Redesigning a nanobody against an archaeal DUF91 protein

The target is a DUF91 domain-containing protein from a Thermoprotei archaeon: MYHGLKGSKVEVDVIIREGEVVAIEAESYAEEEDVDALALKTRYLERILGKRVAKAYIVAVNISKEALKRAKELGIEAISGNTVG

The starting nanobody, numbered sequentially rather than by an antibody scheme: QVQLVESGGGLVQAGGSLRLSCAASGRSFLTFDVGWFRQAQGKEREFVATIRVSLGTTYYTNSVKGRFTISRDDATNTVYLQMNSLKPEDTAIYYCAATTNLNVPDGTKEEEYSYWGQGTQVTVSS

In silico complex, binder last:
């Protein structure tokens, strides 16, 4: 029995707005690792699409202080109701 | 923490070639935009070439287009600048620069880059 070769589940909505590819990920609680994962998914998405992803958003009910700082460092826009930490 | 180390500079006759290398410690370049800038004595530092590593897309300043090629090698985590048909006006200190910020519009501005190498001297003699 093989263990869990993870199938590729990508929970990133992709929309095209004004000719630009935009990636959006929604979370109930966003932590730093969620932001790092989005950054990597976005670059992988660029390789798959052959197009630049101009904007990435992480949308959360709650976001940790560490995740908010990380999002700023990576140029990912964070939208949340609360910052916790 | 990202540290960039350039190598490959030196003295070369006009018409010759050099290949500059930019190696990063500790992290894959996949999530980076990587650029080369140069500064000639008495001049402001200027953009030379950039690569968005995820896409492999490149852009060059007009004066080097057709002569210089920026490229990447994921296996060695290195970005290269191949400089052919060198001219005396290419004489400068060459700097490697990198950023992980997604919002780098075109990669031609110094302000868009967060990490910088120490520079390597390229001198092209007549």
């Amino acid at each position: 029995m093989y263990h869990g070769l993870k199938g590729s589940k990508v929970e990133v909505d992709v929309i095209i707005r004004e000719g630009e590819v935009v990636a959006i990920e929604a979370e109930s609680y966003a932590e730093e690792e969620d932001v790092d994962a989005l950054a990597l998914k976005t670059r992988y998405l660029e390789r798959i699409l052959g197009k630049r992803v101009a904007k990435a958003y992480i949308v959360a009910v709650n976001i940790s202080k560490e995740a908010l700082k990380r999002a700023k460092e990576l140029g990912i826009e964070a939208i949340s109701g609360n910052t916790v930490g | 923490q990202v540290q960039l180390v350039e190598s490959g500079g030196g003295l070369v006759q006009a018409g010759g070639s050099l290949r500059l290398s930019c190696a990063a410690s500790g992290r894959s370049f996949l999530t980076f935009d990587v650029g080369w800038f140069r500064q000639a004595q008495g001049k402001e530092r200027e953009f030379v070439a950039t690569i968005r590593v995820s896409l492999g897309t490149t852009y060059y300043t007009n004066s080097v287009k057709g002569r210089f090629t920026i490229s990447r090698d994921d296996a060695t985590n290195t970005v290269y600048l191949q400089m052919n048909s060198l001219k005396p006006e290419d004489t400068a200190i060459y700097y490697c620069a990198a950023t992980t910020n997604l919002n780098v519009p075109d990669g031609t501005k110094e302000e868009e880059y967060s990490y910088w190498g120490q520079g390597t001297q390229v001198t092209v003699s007549s």

All structures here are computed, and whether a change strengthens, weakens or maintains binding is likewise calculated rather than measured.

What does V53S do in CDR2 of the starting design, our first reference?

Prediction: It is disfavored by the calculation. The binder's Val53 only grazes the target's Arg47, yet with serine the complex cannot be modelled reliably. So faint a contact does not explain the loss, though valine may help shape the loop.

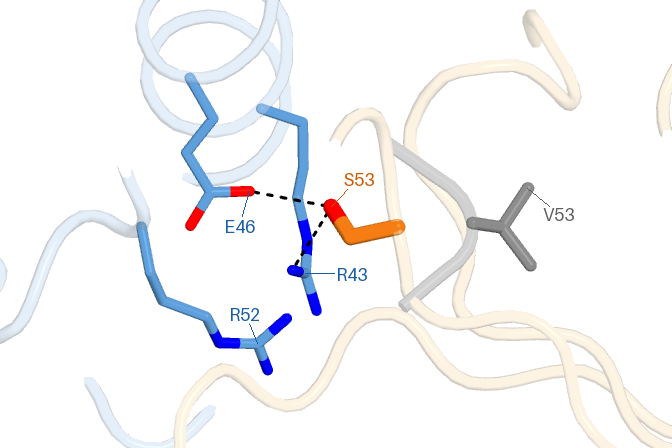
V53S near the target's Arg43, Glu46 and Arg52, with the old side chain gray, the new one orange and target residues blue. These views use one predicted model apiece and draw its polar contacts as dashes; the text follows the consensus of the predictions, so the two can differ.

What about F29D+D106R, in CDR1 and CDR3?

Prediction: Predicted binding is greatly improved, and this becomes the reference. The binder's Phe29 had no lasting contact, whereas Asp29 rests against the target's Leu40 and hydrogen-bonds through its backbone to Arg43. Position 106 stays out of contact. The binder's Arg27 gains a salt bridge to the target's Asp36, while Leu30 and Phe32 settle against the target's Leu40 and Thr42, although CDR3 loses some packing. CDR1 seems better seated on this helix, but neither replacement can take sole credit.

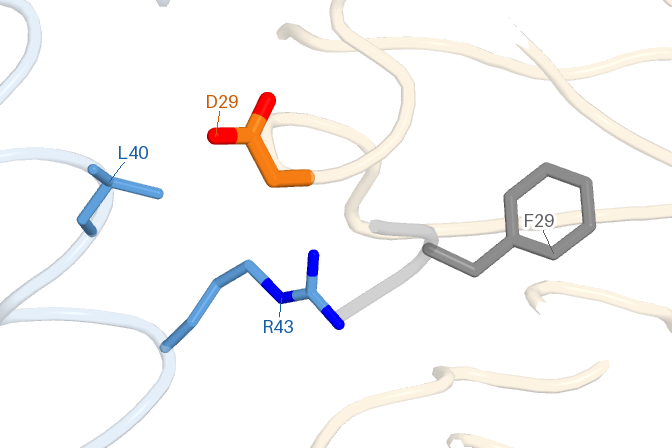
F29D beside the target's Leu40 and Arg43, with the old binder laid onto the new pose.

How does R52E+L102Q fare, in CDR2 and CDR3?

Prediction: The pair is expected to hurt badly. The binder's Arg52 forms a salt bridge with the target's Glu46 and lies against the target's own Arg52, despite their like charges. Glutamate trades these for a salt bridge to that arginine. The binder's Gln102 keeps the backbone hydrogen bond to the target's Leu74, but Phe32 and Pro105 lose contacts. Glutamate may be poorly placed so close to the acidic Glu46, though either replacement could be responsible.

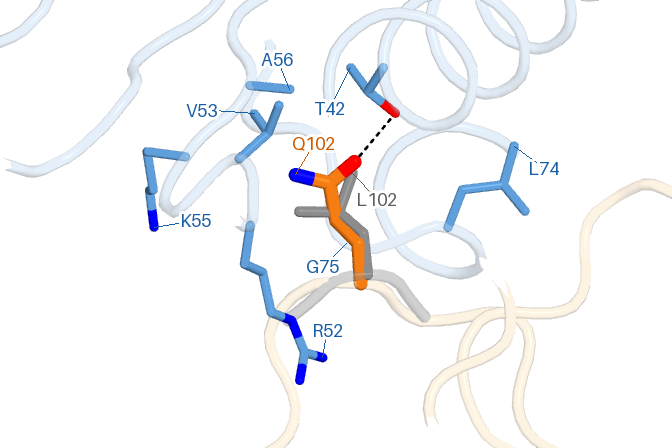
L102Q among the target's Arg52, Val53, Ala56 and Leu74.

What happens with R52P+L55D, both in CDR2?

Prediction: This is computed to be strongly unfavorable, and no dependable complex emerges. The binder's Leu55 had nestled against the target's Glu46, Gly50, Lys51 and Arg52, where a helix gives way to a loop. Aspartate offers little nonpolar surface there, while proline cannot bridge to Glu46 and may distort the binder's backbone.

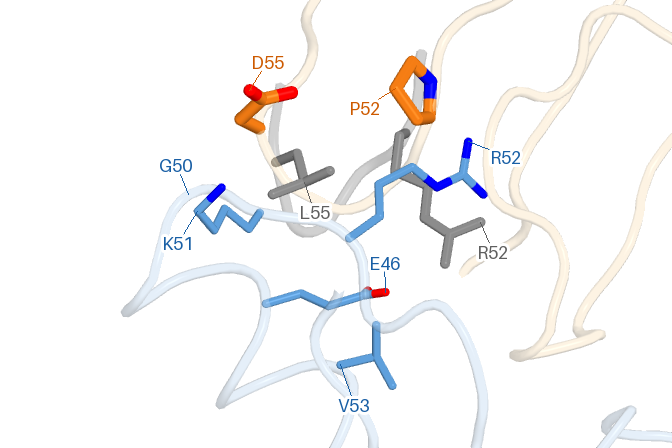
R52P+L55D near the target's Glu46, Gly50, Lys51 and Arg52.

And R52Q on its own?

Prediction: The variant is predicted to bind more weakly. Glutamine still lies against the target's Arg52 and removes the like-charge pairing, but it gives up the salt bridge to Glu46. New contacts, including a bridge from the binder's Asp33 to the target's Arg52, do not compensate. This suggests that pairing with Glu46 is worth the nearby repulsion.

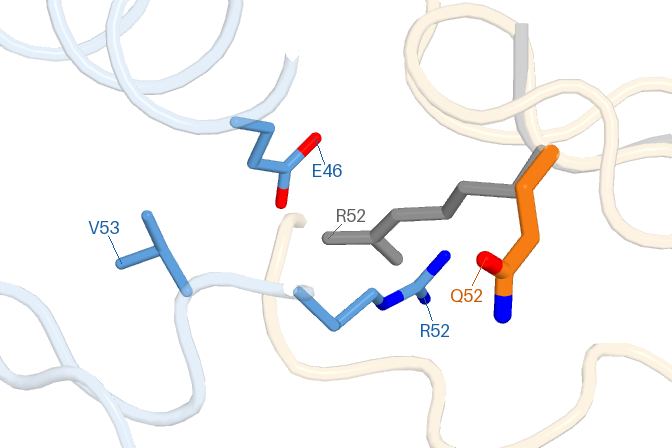
R52Q beside the target's Glu46, Arg52 and Val53.

Where does R52P+L55G leave CDR2?

Prediction: Predicted binding is sharply reduced, and the binder's placement is uncertain. Glycine has no side chain to fill Leu55's spot by the target's Gly50 and Lys51, and proline again removes the partner for Glu46. Since both position 55 variants include proline at 52, the leucine's own contribution remains unknown.

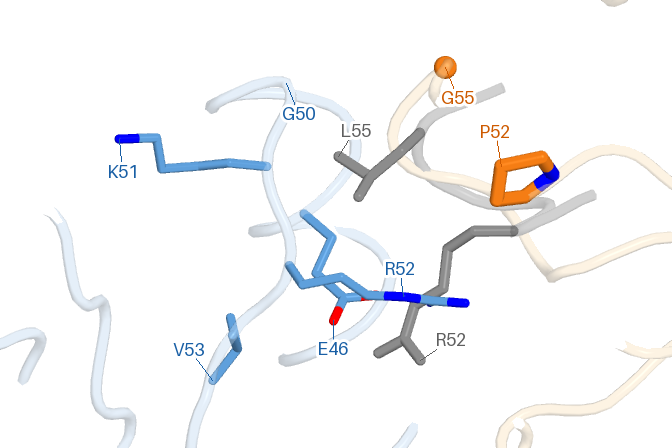
R52P+L55G near the target's Glu46, Gly50, Lys51 and Arg52.

What is the effect of T100K+N101W in CDR3?

Prediction: The calculation strongly disfavors it and settles on no clear arrangement. In the reference, the binder's Thr100 brushes the target's Glu73 and Leu74, and Asn101 leans on Leu74. Both new side chains are much larger and could crowd the end of this target helix.

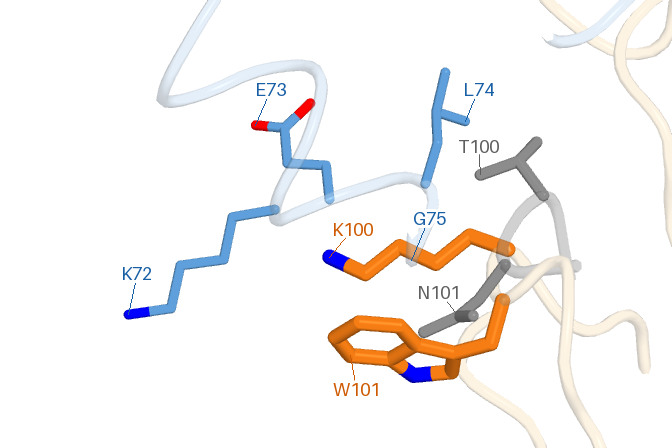
T100K+N101W by the target's Lys72, Glu73, Leu74 and Gly75.

What does the single replacement L102E do?

Prediction: It is expected to hurt a great deal, and the modelled complex is unreliable. The binder's Leu102 shares a backbone-to-backbone hydrogen bond with the target's Leu74. Glutamate could in principle make that bond too, so the side chain is the likely cause: a charge may be costly in a spot that suits leucine.

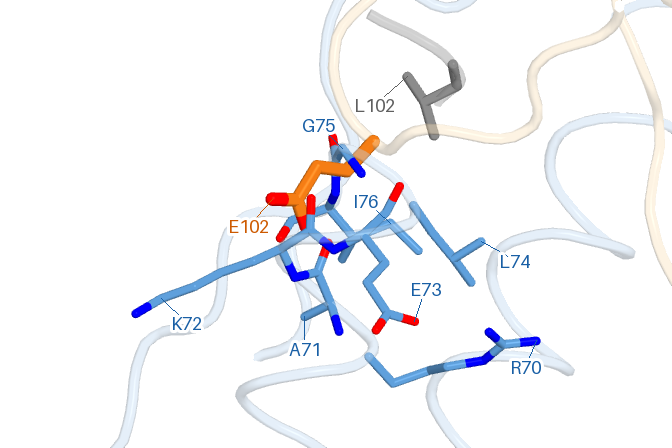
L102E near the target's Glu73, Leu74 and Gly75, with the variant laid onto the earlier design's pose.

How does R27K+L102T compare with the reference?

Prediction: It is predicted to bind far more weakly, with no trustworthy structure to inspect. The binder's Arg27 had bridged to the target's Asp36 while sitting near Arg70, and lysine retains that charge. Threonine at 102 is shorter and more polar than leucine, and its branching next to the backbone might disturb the bond to the target's Leu74. This step cannot separate the two effects.

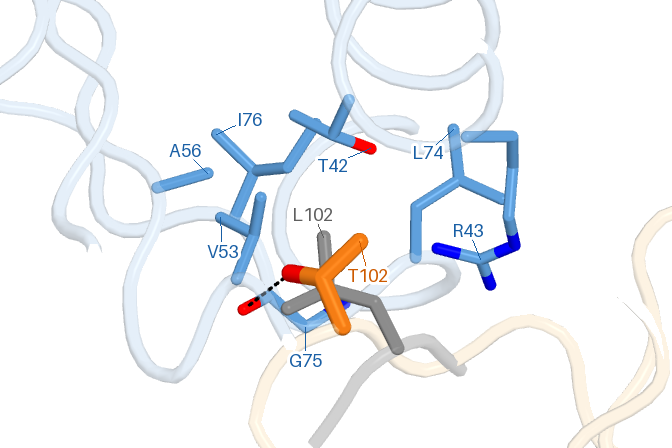
L102T among the target's Thr42, Val53, Ala56 and Leu74.

What about R27F in CDR1?

Prediction: Predicted binding is reduced. Phenylalanine escapes the like charge of the target's Arg70, but it loses the salt bridge to Asp36 and finds no stable contact instead. The binder's Phe32 and Pro105 also lose contacts. As at position 52, the salt bridge appears to outweigh the repulsion.

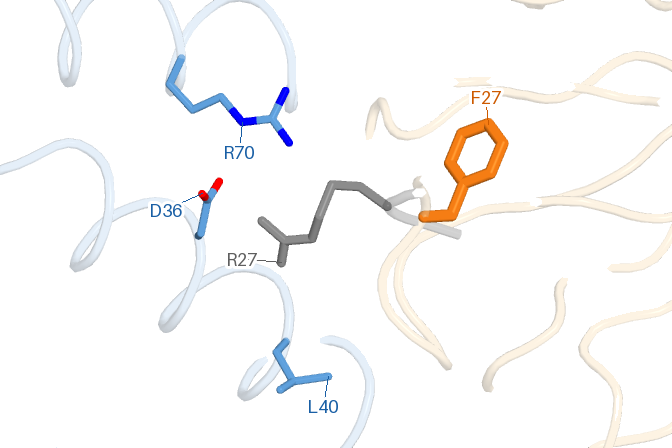
R27F near the target's Asp36, Leu40 and Arg70.

What follows from L30G+P105F, in CDR1 and CDR3?

Prediction: The pair is computed to be highly unfavorable. The binder's Leu30 sat against the target's Leu40, whereas glycine merely skims Leu40 and Arg43. Pro105 offered a backbone hydrogen bond to the target's Arg52, which phenylalanine hardly reaches. A new salt bridge from the binder's Arg27 to the target's Glu32 apparently cannot offset weaker contact in both loops.

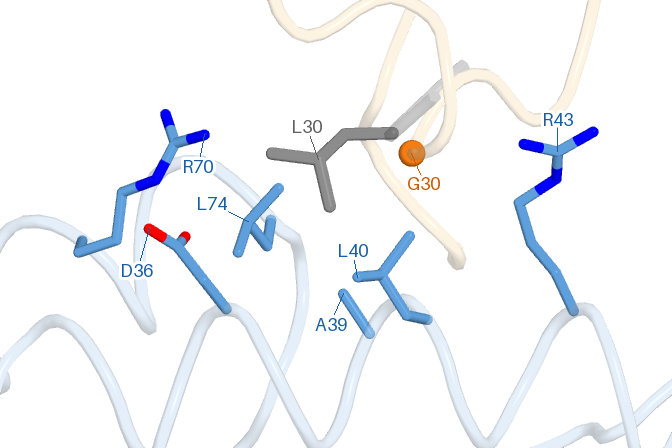
L30G near the target's Ala39, Leu40 and Arg43.

How does D29F+L102I turn out?

Prediction: It is disfavored by the calculation. The binder's Ile102 keeps the bond to the target's Leu74, meets Ala56 and Gly75, and adds a backbone hydrogen bond to Arg52. The restored Phe29, however, sits idle, and the binder's Arg27, Leu30 and Phe32 lose the contacts that arrived with F29D+D106R. Although its Thr31 and Asp33 find new partners, the pattern points tentatively to Asp29 as an organizer of CDR1.

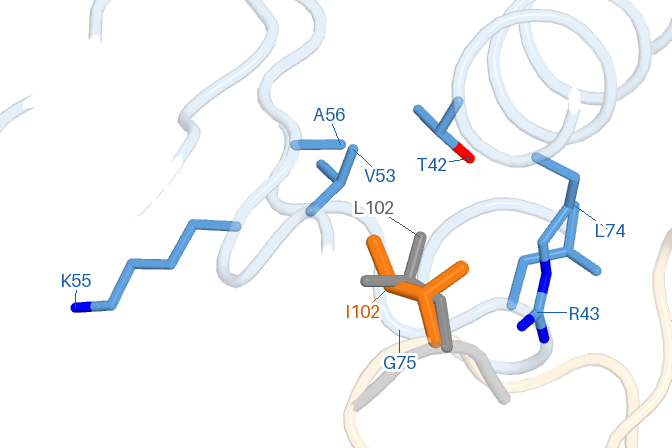
L102I among the target's Val53, Ala56, Leu74 and Gly75.

What does F32I do in CDR1?

Prediction: Predicted binding is improved, making this the new reference. The binder's Phe32 touched the target's Ala39, Thr42 and Arg43, while isoleucine touches only Arg43. Yet the backbones of the binder's Leu30 and Thr100 now hydrogen-bond to Arg43, as Asp29's no longer does, and Leu102 reaches the target's Val53. The smaller side chain may let both loops close around that arginine.

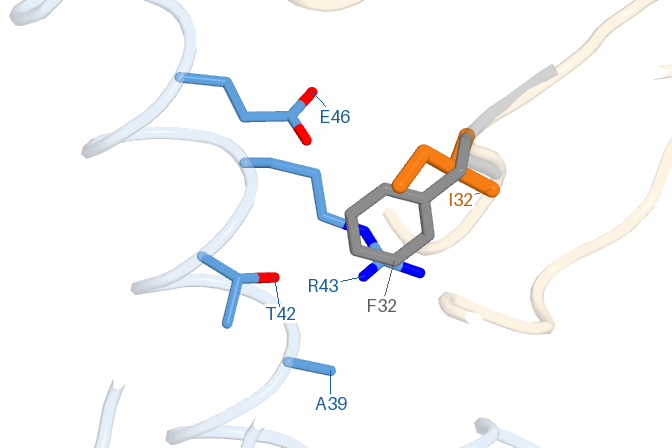
F32I beside the target's Ala39, Thr42 and Arg43.

What happens with R27K+I32F?

Prediction: This combination is expected to hurt. The binder's Lys27 reproduces arginine's salt bridge to the target's Asp36 and its proximity to Arg70. Phe32 regains its broader footprint, but the binder's Leu30 and Thr100 lose their bonds to the target's Arg43. That mirrors the previous step and suggests the ring is the problem, without clearing lysine.

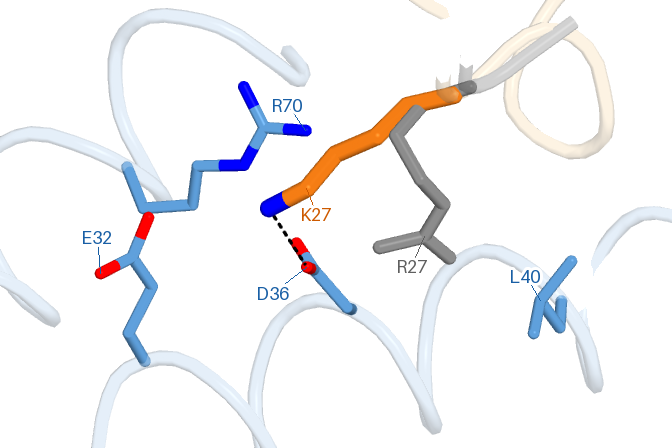
R27K near the target's Glu32, Asp36 and Arg70.

What does V104T change in CDR3?

Prediction: Predicted binding is essentially unchanged, and the reference keeps valine. The binder's Val104 hydrogen-bonds through its backbone to the target's Arg52, while the similarly shaped threonine makes only glancing contact. That bond seems dispensable.

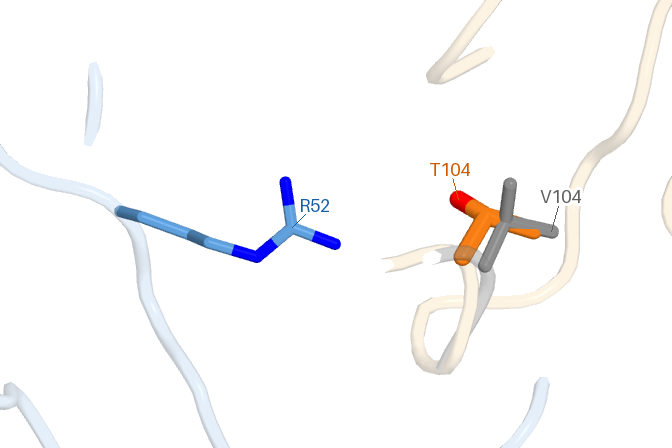
V104T beside the target's Arg52.

How does L30Q+R52G fare, in CDR1 and CDR2?

Prediction: The variant is predicted to bind much more weakly, and its position on the target is unresolved. Glutamine puts a polar group where the binder's Leu30 met the target's Leu40, and glycine removes the salt bridge to the target's Glu46. Both could plausibly contribute.

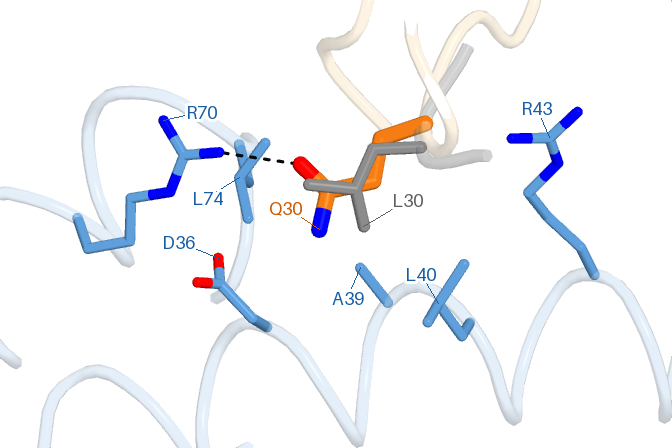
L30Q near the target's Asp36, Leu40 and Arg43.

What about L30F+L102Y?

Prediction: The calculation disfavors it by a wide margin. The binder's Phe30 spreads across the target's Asp36, Ala39, Leu40 and Leu74 but lacks leucine's backbone bond to Arg43. Tyr102 keeps the bond to the target's Leu74 while losing leucine's fit against Val53, Lys55 and Ala56. The binder's Asp29 and Asn103 also lose contacts, so the rings may be too bulky for the loops to seat as before.

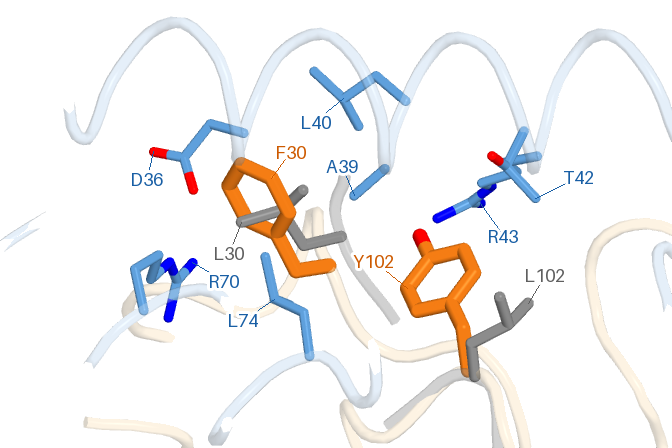
L30F+L102Y among the target's Asp36, Ala39, Leu40, Arg43 and Leu74.

What is the effect of T31I+D33A in CDR1?

Prediction: The pair is computed to be favorable and becomes the reference. The binder's position 31 only grazes the target's Arg43 with either side chain, and position 33 has no persistent contact. In CDR3, Asn101 gains a hydrogen bond to the backbone of the target's Glu73 and Leu102 reaches the target's Gly75, while the binder's Asn103 and Val104 lose contacts. Direct contacts do not explain the gain, which may come from loop shape and cannot be assigned to either replacement.

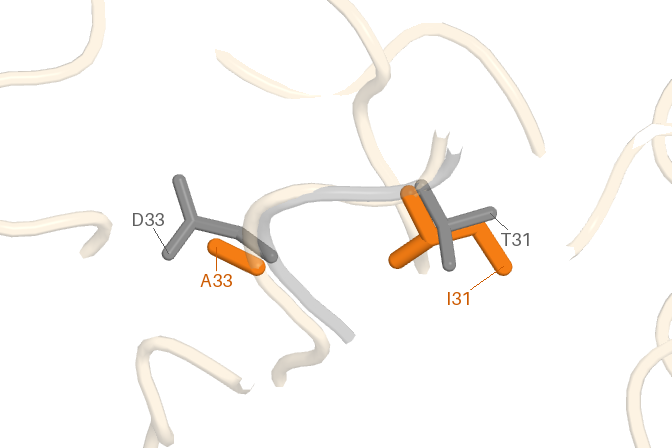
T31I+D33A, with no target residue close enough to be drawn.

The best design overall carries F29D+T31I+F32I+D33A+D106R. It is predicted to bind far more tightly than the start, with a confidently modelled interface.

Its sequence is: QVQLVESGGGLVQAGGSLRLSCAASGRSDLIIAVGWFRQAQGKEREFVATIRVSLGTTYYTNSVKGRFTISRDDATNTVYLQMNSLKPEDTAIYYCAATTNLNVPRGTKEEEYSYWGQGTQVTVSS

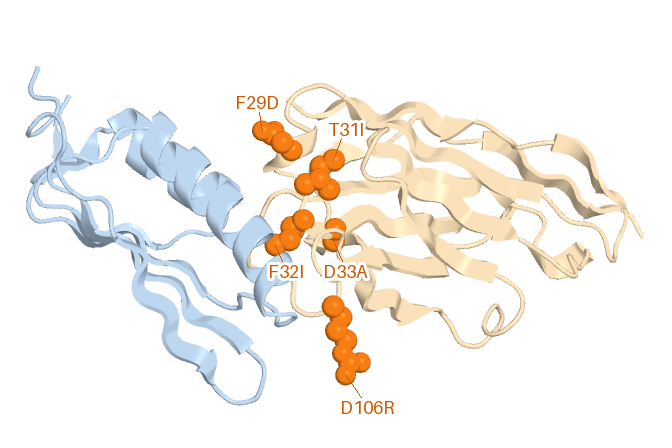
The whole final complex, with the target pale blue, the binder pale orange and the side chains that differ from the start as orange spheres.

So what does this target want? Along its helix from Asp36 to Arg47, the predictions favor a binder with a positive side chain at 27 for the target's Asp36, and Asp29 and Leu30 against the target's Leu40. They prefer a compact hydrophobic residue at 32, which seems to leave the target's Arg43 free to bond with the binder's backbone at 30 and 100. In CDR2 they favor Arg52 paired with the target's Glu46, valine at 53, and probably Leu55 against the adjoining target loop, with Ser54 hydrogen-bonding to the backbone of the target's Arg43. In CDR3, Asn101 and Leu102 hold the target's Glu73 and Leu74, and the leucine's side chain lies against the target's Val53, Lys55, Ala56 and Gly75.

The predictions argue against giving up the binder's salt bridges at 27 or 52 just to relieve a nearby like charge, and against glutamate at 102 or phenylalanine at 32. On evidence from paired replacements only, they also discourage enlarging positions 100 to 102, or exchanging Leu30 for a tiny, polar or aromatic residue.